# Mutating a nanobody against a lipoate–protein ligase

The target is a lipoate–protein ligase from Candidatus Thermoplasmatota, possibly just one domain of it.

Target sequence: MIMKIKSIYKVPDGKLLKINADIDETNDTIKDININGDFFAYPEESITELEKILQQKNFKRKDIIKIITTFIESKKVQFIGIDAESLTEAIMRCE

Starting nanobody, numbered sequentially like the target: QVQLQESGGGLVQTGGSLRLSCKASGRTDGISAMAWSRQAPGKQREFVASIMTSDGATYYSGSVKGRFTVSRDNAKETVYLQMNDLKPEDSAVYYCAAKVRISYGSGDKWITYWGRGTQVTVSS

The predicted pose of the binder on its target:
């Protein structure tokens, strides 16, 4: 069973985030996720790569923030107007 | 579609100043943010500065903070980068970018448009 959820989140002093996610209800994992917003990323393709990395991962705050933080550090990604905390908040606000 | 045209690049001595301009044309009503980035030979493109259209909030990289100022003229759809106290390490191609919100029946999408770039060369 797939639950389709979404959020729109204005990061304080930051950018607008719009999240769409498909959750596998049988194990509470992310089947698919789309991260949109008026932020910038360097390299530009980083957000698409993060979307793929989040696939099959637990839909749980501690897991998501760890994955995003590790991704940013290991890939030397620079997000402008958002960060690991605000991305995680936007994802966890999906309903 | 949005088109971006940078201008104002050139040669300048260390300690000098330049002002870059980026004029946006086309379907500009969806622009939510504009930014400057730069790329030196053999290096990755890096963030320089950005400005939000909604509230004018600005962001700067640590390497340019206090020396560069980004600003926007809403009436002319133009963003500026005032670069002061220039150093040789500021030499790069400077690119303008715009984040454009596109609304369709199924929801919003943000697309990034890039300009062609303008060369800034700082001599010692």
């Amino acid at each position: 069973m797939i639950m389709k959820i979404k959020s729109i989140y204005k990061v304080p002093d930051g950018k607008l985030l719009k999240i769409n996610a498909d959750i596998d209800e049988t194990n509470d994992t992310i089947k698919d996720i789309n991260i949109n917003g008026d932020f910038f990323a360097y390299p530009e393709e980083s957000i698409t790569e993060l979307e793929k990395i989040l696939q099959q991962k637990n839909f749980k705050r501690k897991d998501i923030i760890k994955i995003i933080t590790t991704f940013i550090e290991s890939k030397k990604v620079q997000f402008i107007g958002i960060d690991a905390e605000s991305l995680t908040e936007a994802i966890m606000r999906c309903e | 579609q949005v088109q971006l045209q940078e201008s104002g690049g050139g040669l300048v001595q260390t300690g000098g100043s330049l002002r870059l301009s980026c004029k946006a044309s086309g379907r500009t009503d969806g622009i939510s943010a504009m930014a400057w980035s730069r790329q030196a030979p053999g290096k990755q493109r890096e963030f320089v500065a950005s400005i939000m259209t909604s509230d004018g909030a600005t962001y700067y990289s640590g390497s340019v903070k206090g020396r560069f100022t980004v600003s926007r003229d809403n009436a002319k759809e133009t963003v500026y980068l005032q670069m002061n106290d220039l150093k040789p390490e500021d030499s790069a191609v400077y690119y303008c970018a715009a984040k454009v919100r596109i609304s369709y029946g199924s929801g919003d999408k943000w697309i990034t448009y890039w300009g062609r770039g303008t060369q800034v060369t700082v001599s010692s």

Every structure and outcome here comes from a computer prediction, not from an experiment.

## 1. A98K

Ala98, in the binder's CDR3, only grazes the target's Phe40. With lysine there, computed binding goes down. Lys98 finds no steady partner, and new polar contacts elsewhere do not compensate. The contacts offer no clear reason for the decline.

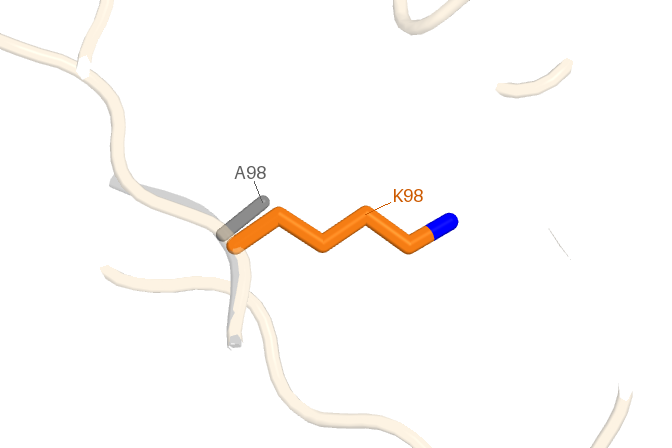
A98K, with the old side chain gray and the new one orange; target residues, blue in these close-ups, are too distant to be drawn here. Dashes in these pictures mark polar contacts in a single prediction; the discussion ignores those that don't recur across predictions.

## 2. K99I

Next door, the binder's Lys99 lies against the target's Asp38 and Phe40 and hydrogen-bonds to the backbone of Phe39. Isoleucine is computed to be strongly unfavorable, and the nanobody can no longer be placed with confidence. Lysine's slender chain and charged tip probably form an anchor that a branched hydrocarbon cannot replace.

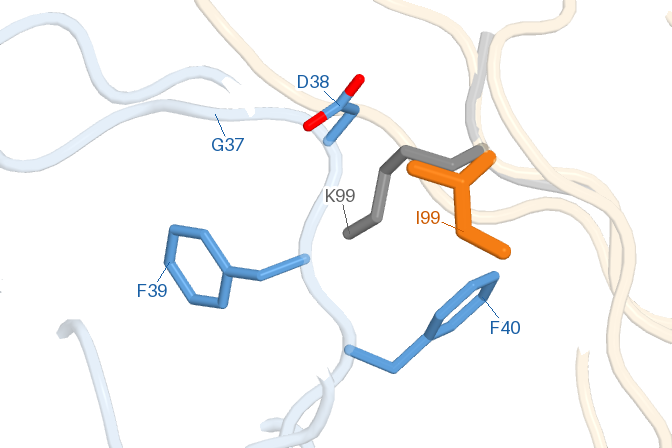
K99I laid onto the earlier design's pose, with target Gly37, Asp38, Phe39 and Phe40.

## 3. K99S/G107D

This mutant replaces the same lysine with serine, and puts aspartate at CDR3's Gly107, which brushes the target's Lys18. It is inferior by the score, again without a reliable pose. Serine is probably too short to stand in for lysine, though Asp107 may share the blame.

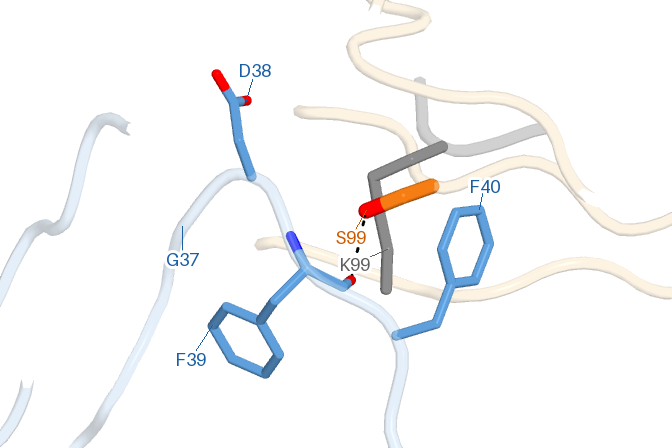
K99S with target Gly37, Asp38, Phe39 and Phe40.

## 4. D108E/W110Y

In CDR3, Asp108 lightly touches the target's Lys18 and Asn36, while Trp110 spreads across Leu16, Lys18, Asn36, Gly37 and Asp38. Computed binding stays about level, so the starting design remains the current lead.

Tyr110 covers the target's Asn36 through Asp38 but misses Leu16 and Lys18. Both new residues make backbone hydrogen bonds to Asn36. A smaller aromatic ring seems tolerable, at least alongside Glu108.

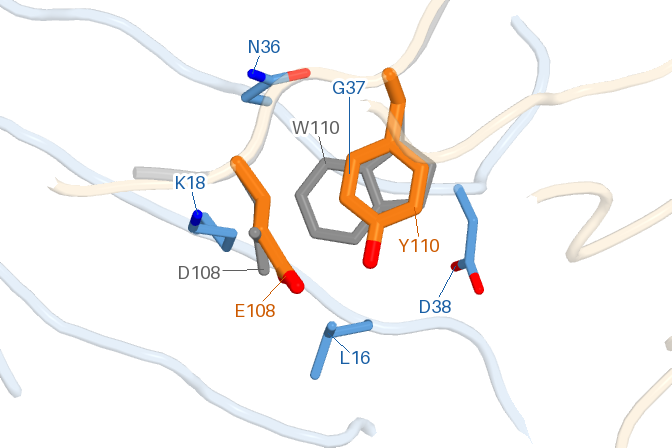
W110Y and D108E with target Leu16, Lys18, Asn36, Gly37 and Asp38.

## 5. M52D

Met52, in CDR2, rests against the target's Lys15. The modelled interaction gets stronger with aspartate, and this mutant becomes the current lead. Asp52 forms a salt bridge with Lys15, answering a positive charge that methionine could only lean on. That pairing likely explains the gain.

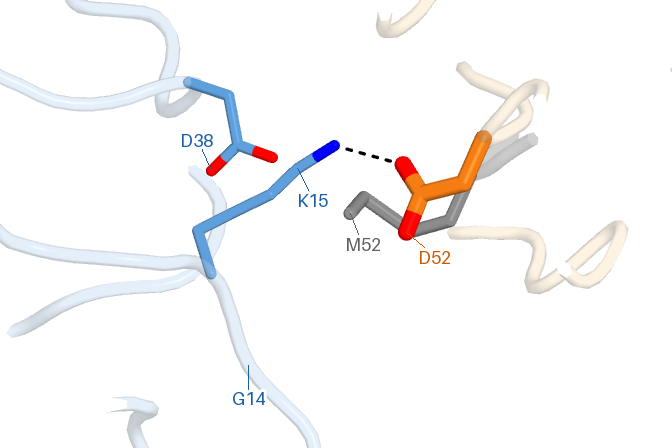
M52D with target Gly14, Lys15 and Asp38.

## 6. S32D/K99Y

Ser32 in CDR1 barely reaches the target's Asp38, and Lys99 still holds the stretch from Asp38 to Phe40. Changing them to aspartate and tyrosine is computed to be unfavorable.

The nanobody shifts position. Tyr99 meets the target's Phe40 and Ile80 without the hydrogen bond to Phe39, Asp32 skims Phe40, and framework packing on Tyr42 is lost. The mutations cannot be separated, but every mutant lacking Lys99 has disturbed the pose.

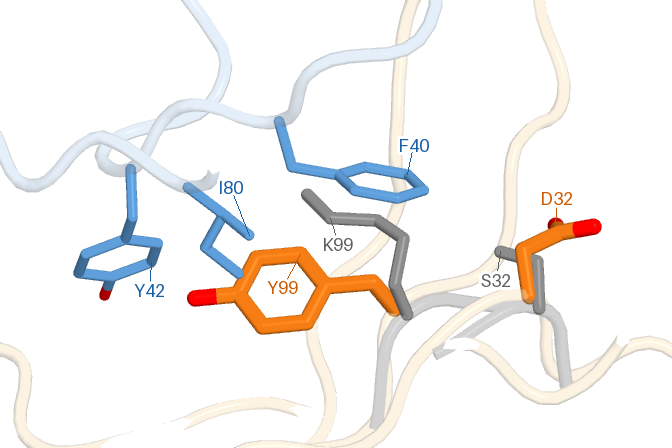
K99Y and S32D, with the old binder laid onto the new pose, beside target Phe40, Tyr42 and Ile80.

## 7. K109Y

CDR3's Lys109 makes only glancing contact with the target's Asn36. Tyrosine is superior by the score and joins Asp52 in the current lead. Tyr109 packs against Asn36, probably because a flat ring covers it better than a flexible lysine does. The gain comes despite the binder's Tyr59 losing a hydrogen bond to the target's Gly14 backbone.

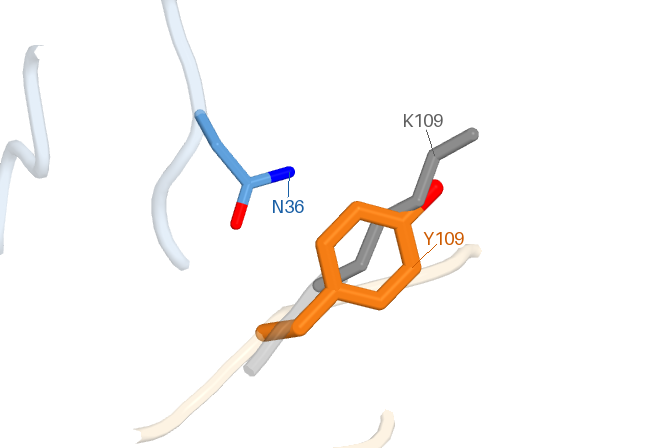
K109Y with target Asn36.

## 8. A35Y

Ala35 in CDR1 sits against the target's Phe40. When it becomes tyrosine, computed binding drops sharply.

Tyr35 keeps that contact and adds hydrogen bonds to the backbone of the target's Asp38 and Phe40. However, the binder's Ala33 and Lys99 come off Phe40, and its Tyr109 comes off Asn36. The large ring seems to make its contacts by crowding out others.

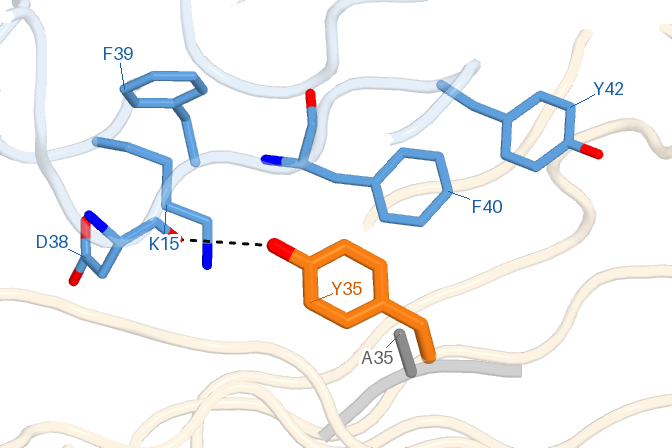
A35Y with target Lys15, Asp38, Phe39, Phe40 and Tyr42.

## 9. A57R/G105P

Neither Ala57 in CDR2 nor Gly105 in CDR3 has a steady contact with the target. Arginine and proline together strengthen the modelled interaction, and both enter the current lead.

Arg57 hydrogen-bonds to the backbone of the target's Asp13 and Gly14, although it also approaches the like-charged Lys10. Pro105 makes no lasting contact but might stiffen its loop. Either mutation could contribute.

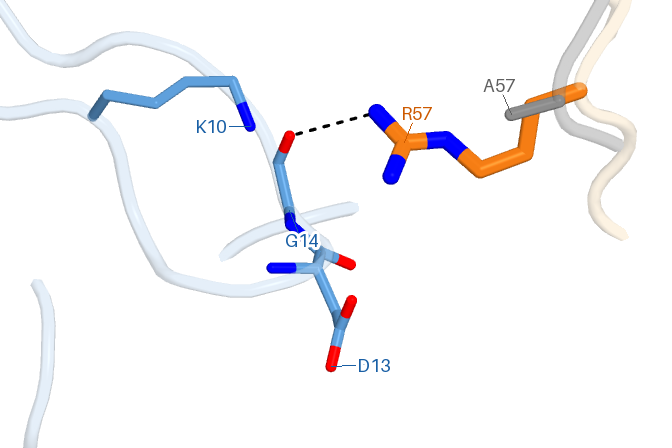
A57R with target Lys10, Asp13 and Gly14.

## 10. S106N/W110M

CDR3's Ser106 has no steady partner, while Trp110 covers the target's Leu16, Lys18 and Asn36 through Asp38, with a backbone hydrogen bond to Asn36. The double mutant is inferior to the current lead by the score.

Met110 keeps the hydrogen bond but packs only on the target's Gly37 and Asp38, and Asn106 just brushes Lys18. Losing the broad aromatic surface is a plausible cause, though it is not tested alone here.

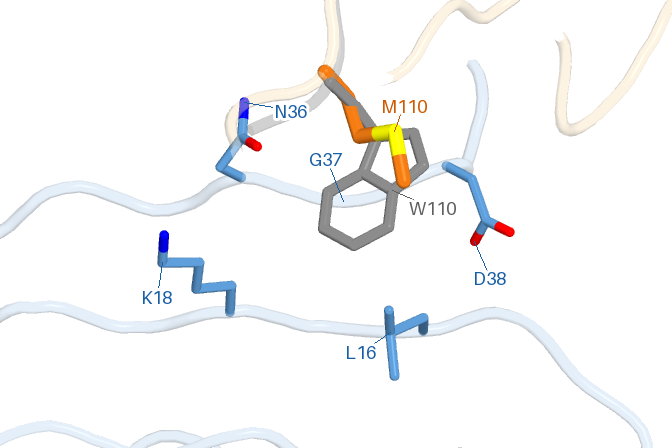
W110M with target Leu16, Lys18, Asn36, Gly37 and Asp38.

## 11. D52T

The binder's Asp52 is salt-bridged to the target's Lys15. With threonine, the modelled interaction gets weaker. Thr52 still hydrogen-bonds to Lys15, and the binder's Arg57 gains a salt bridge to the target's Asp13, while some framework contacts are traded. Aspartate has now outperformed both methionine and threonine, suggesting that the negative charge matters.

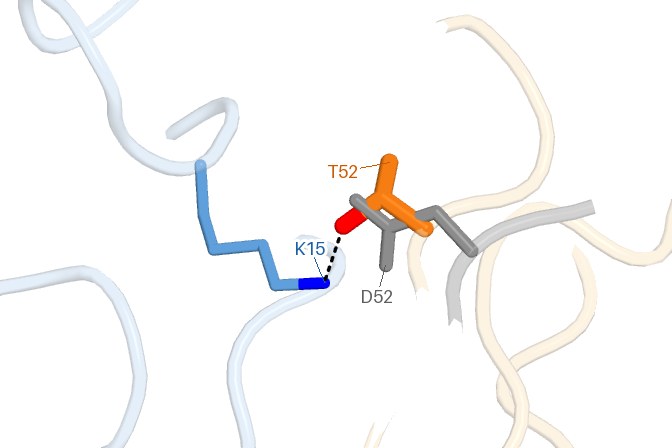
D52T with target Lys15.

## 12. Y59W/I111Y

Tyr59 in CDR2 lies on the target's Lys15, Ile80 and Gly81, whereas Ile111 in CDR3 has no steady contact. Computed binding goes up with tryptophan and tyrosine, and the current lead takes both.

Trp59 touches the same residues, perhaps covering them more fully, and Tyr111 remains without a partner. Elsewhere, the binder's Tyr109 gains a hydrogen bond to the target's Asn34, its Asp52 nears the like-charged Asp38, and some framework contacts disappear. The contacts do not settle which mutation helps.

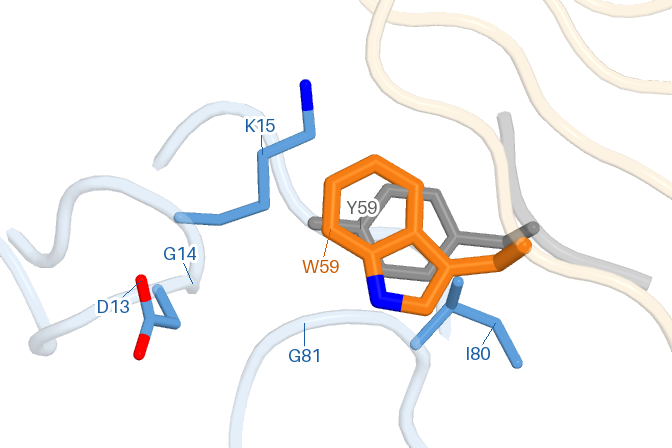
Y59W with target Asp13, Gly14, Lys15, Ile80 and Gly81.

## 13. A97Y

Ala97, at the base of CDR3, packs against the target's Phe40. Tyrosine here is computed to be unfavorable. Tyr97 retains that contact and adds packing and a hydrogen bond with the target's Tyr42, so the contacts alone don't explain the result. The space may simply be too tight for a ring.

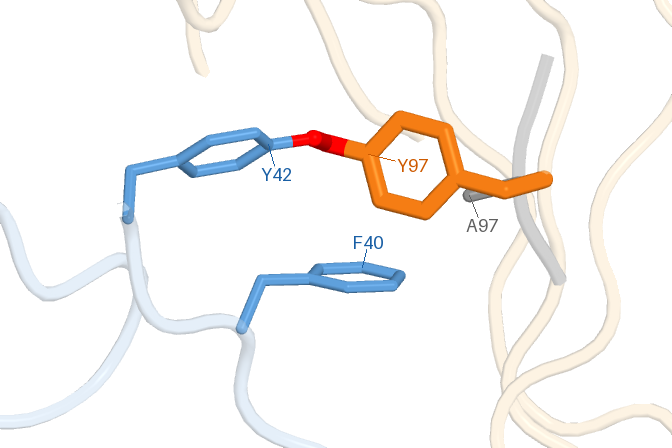
A97Y with target Phe40 and Tyr42.

## 14. W110R

This mutant changes only the binder's Trp110, which spans the target's Leu16, Lys18 and Asn36 through Asp38. The modelled interaction becomes much weaker.

Arg110 forms a salt bridge with the target's Asp38 and keeps the backbone hydrogen bond to Asn36, but packs only on Gly37. The binder's Tyr109 also loses its bond to the target's Asn34. Taken with the tyrosine and methionine mutants, this suggests the patch rewards an aromatic face more than a charge pair.

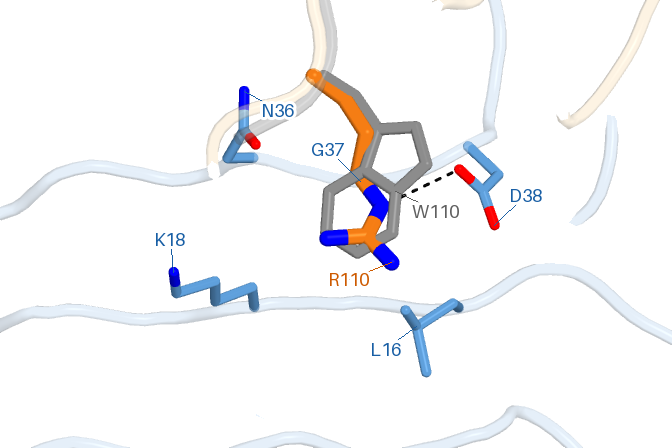
W110R with target Leu16, Lys18, Asn36, Gly37 and Asp38.

## 15. A33K

CDR1's Ala33 is another small residue touching the target's Phe40. Lysine is far inferior by the score.

Lys33 lies against the target's Asp38 and Phe40 without forming a salt bridge. In CDR2, Arg57 loses its hydrogen bond to the target's Asp13, and Trp59 leaves the target's Ile80. The long side chain probably unsettles the fit of the neighboring loop.

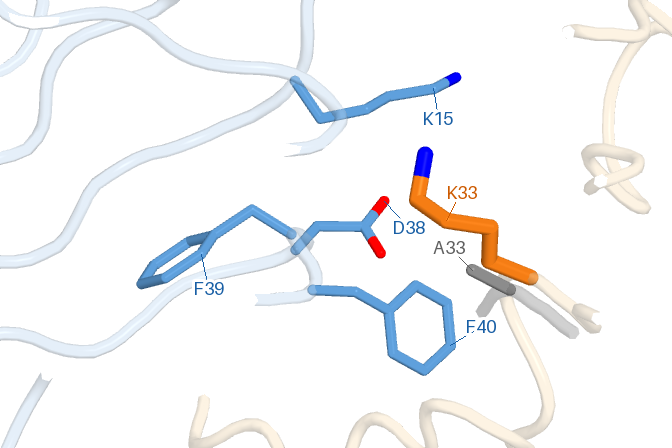
A33K with target Lys15, Asp38, Phe39 and Phe40.

## 16. A33P/A97Y

The binder's Ala33 and Ala97, both on the target's Phe40, now become proline and tyrosine. Computed binding falls, and the current lead stands.

Pro33 touches the target's Lys15, Asp38 and Phe40, Tyr97 stays on Phe40, and the binder's Trp59 slips off the target's Gly81. Since A97Y is unfavorable alone, proline's own effect is unclear, but it does not rescue the pair.

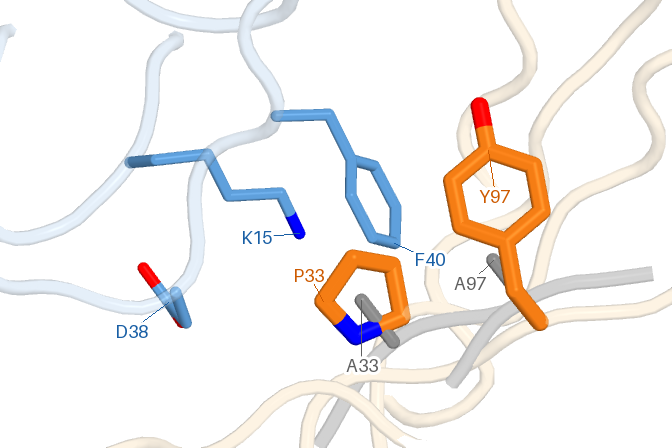
A33P and A97Y with target Lys15, Asp38 and Phe40.

## The resulting nanobody

The best design is mutant 12, carrying M52D/A57R/Y59W/G105P/K109Y/I111Y. Its predicted binding is far stronger than the starting design's, and its interface is modelled with confidence.

Final sequence: QVQLQESGGGLVQTGGSLRLSCKASGRTDGISAMAWSRQAPGKQREFVASIDTSDGRTWYSGSVKGRFTVSRDNAKETVYLQMNDLKPEDSAVYYCAAKVRISYPSGDYWYTYWGRGTQVTVSS

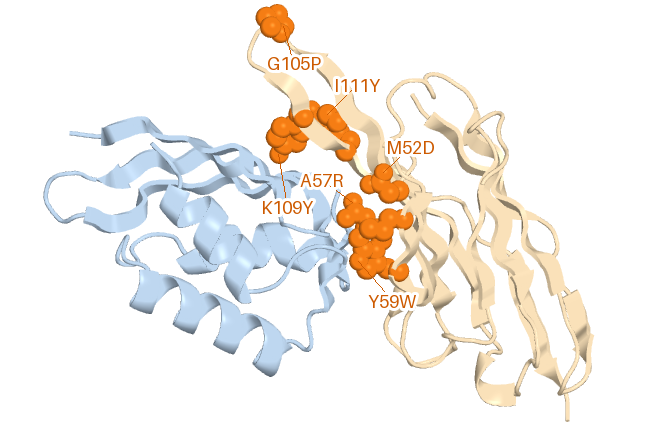
The final complex, with the target pale blue, the binder pale orange and the side chains that differ from the start as orange spheres.

## What this target wants

Around the target's Phe40, the predictions favor small binder side chains at positions 33, 35 and 97, together with Lys99, which reaches the target's Phe39 backbone. They also favor aromatic CDR3 residues: tyrosine at 109 against the target's Asn36, and tryptophan at 110 across the patch from Leu16 to Asp38. Tyrosine at 110 holds level in one double mutant.

In CDR2, the predictions prefer a negative charge at 52, facing the target's Lys15. Arg57 beside the target's Asp13–Gly14 backbone and Trp59 over its Lys15, Ile80 and Gly81 are also favored, though each is tested only with a partner mutation. The framework's Ser37, Phe47 and Trp114 cover the target's Tyr42, but are never varied.

The predictions argue against replacing the binder's Lys99, putting lysine at 98, losing the aromatic ring at 110, or adding bulk around the target's Phe40. An extra hydrogen bond or salt bridge is a poor trade when it costs the packing around it.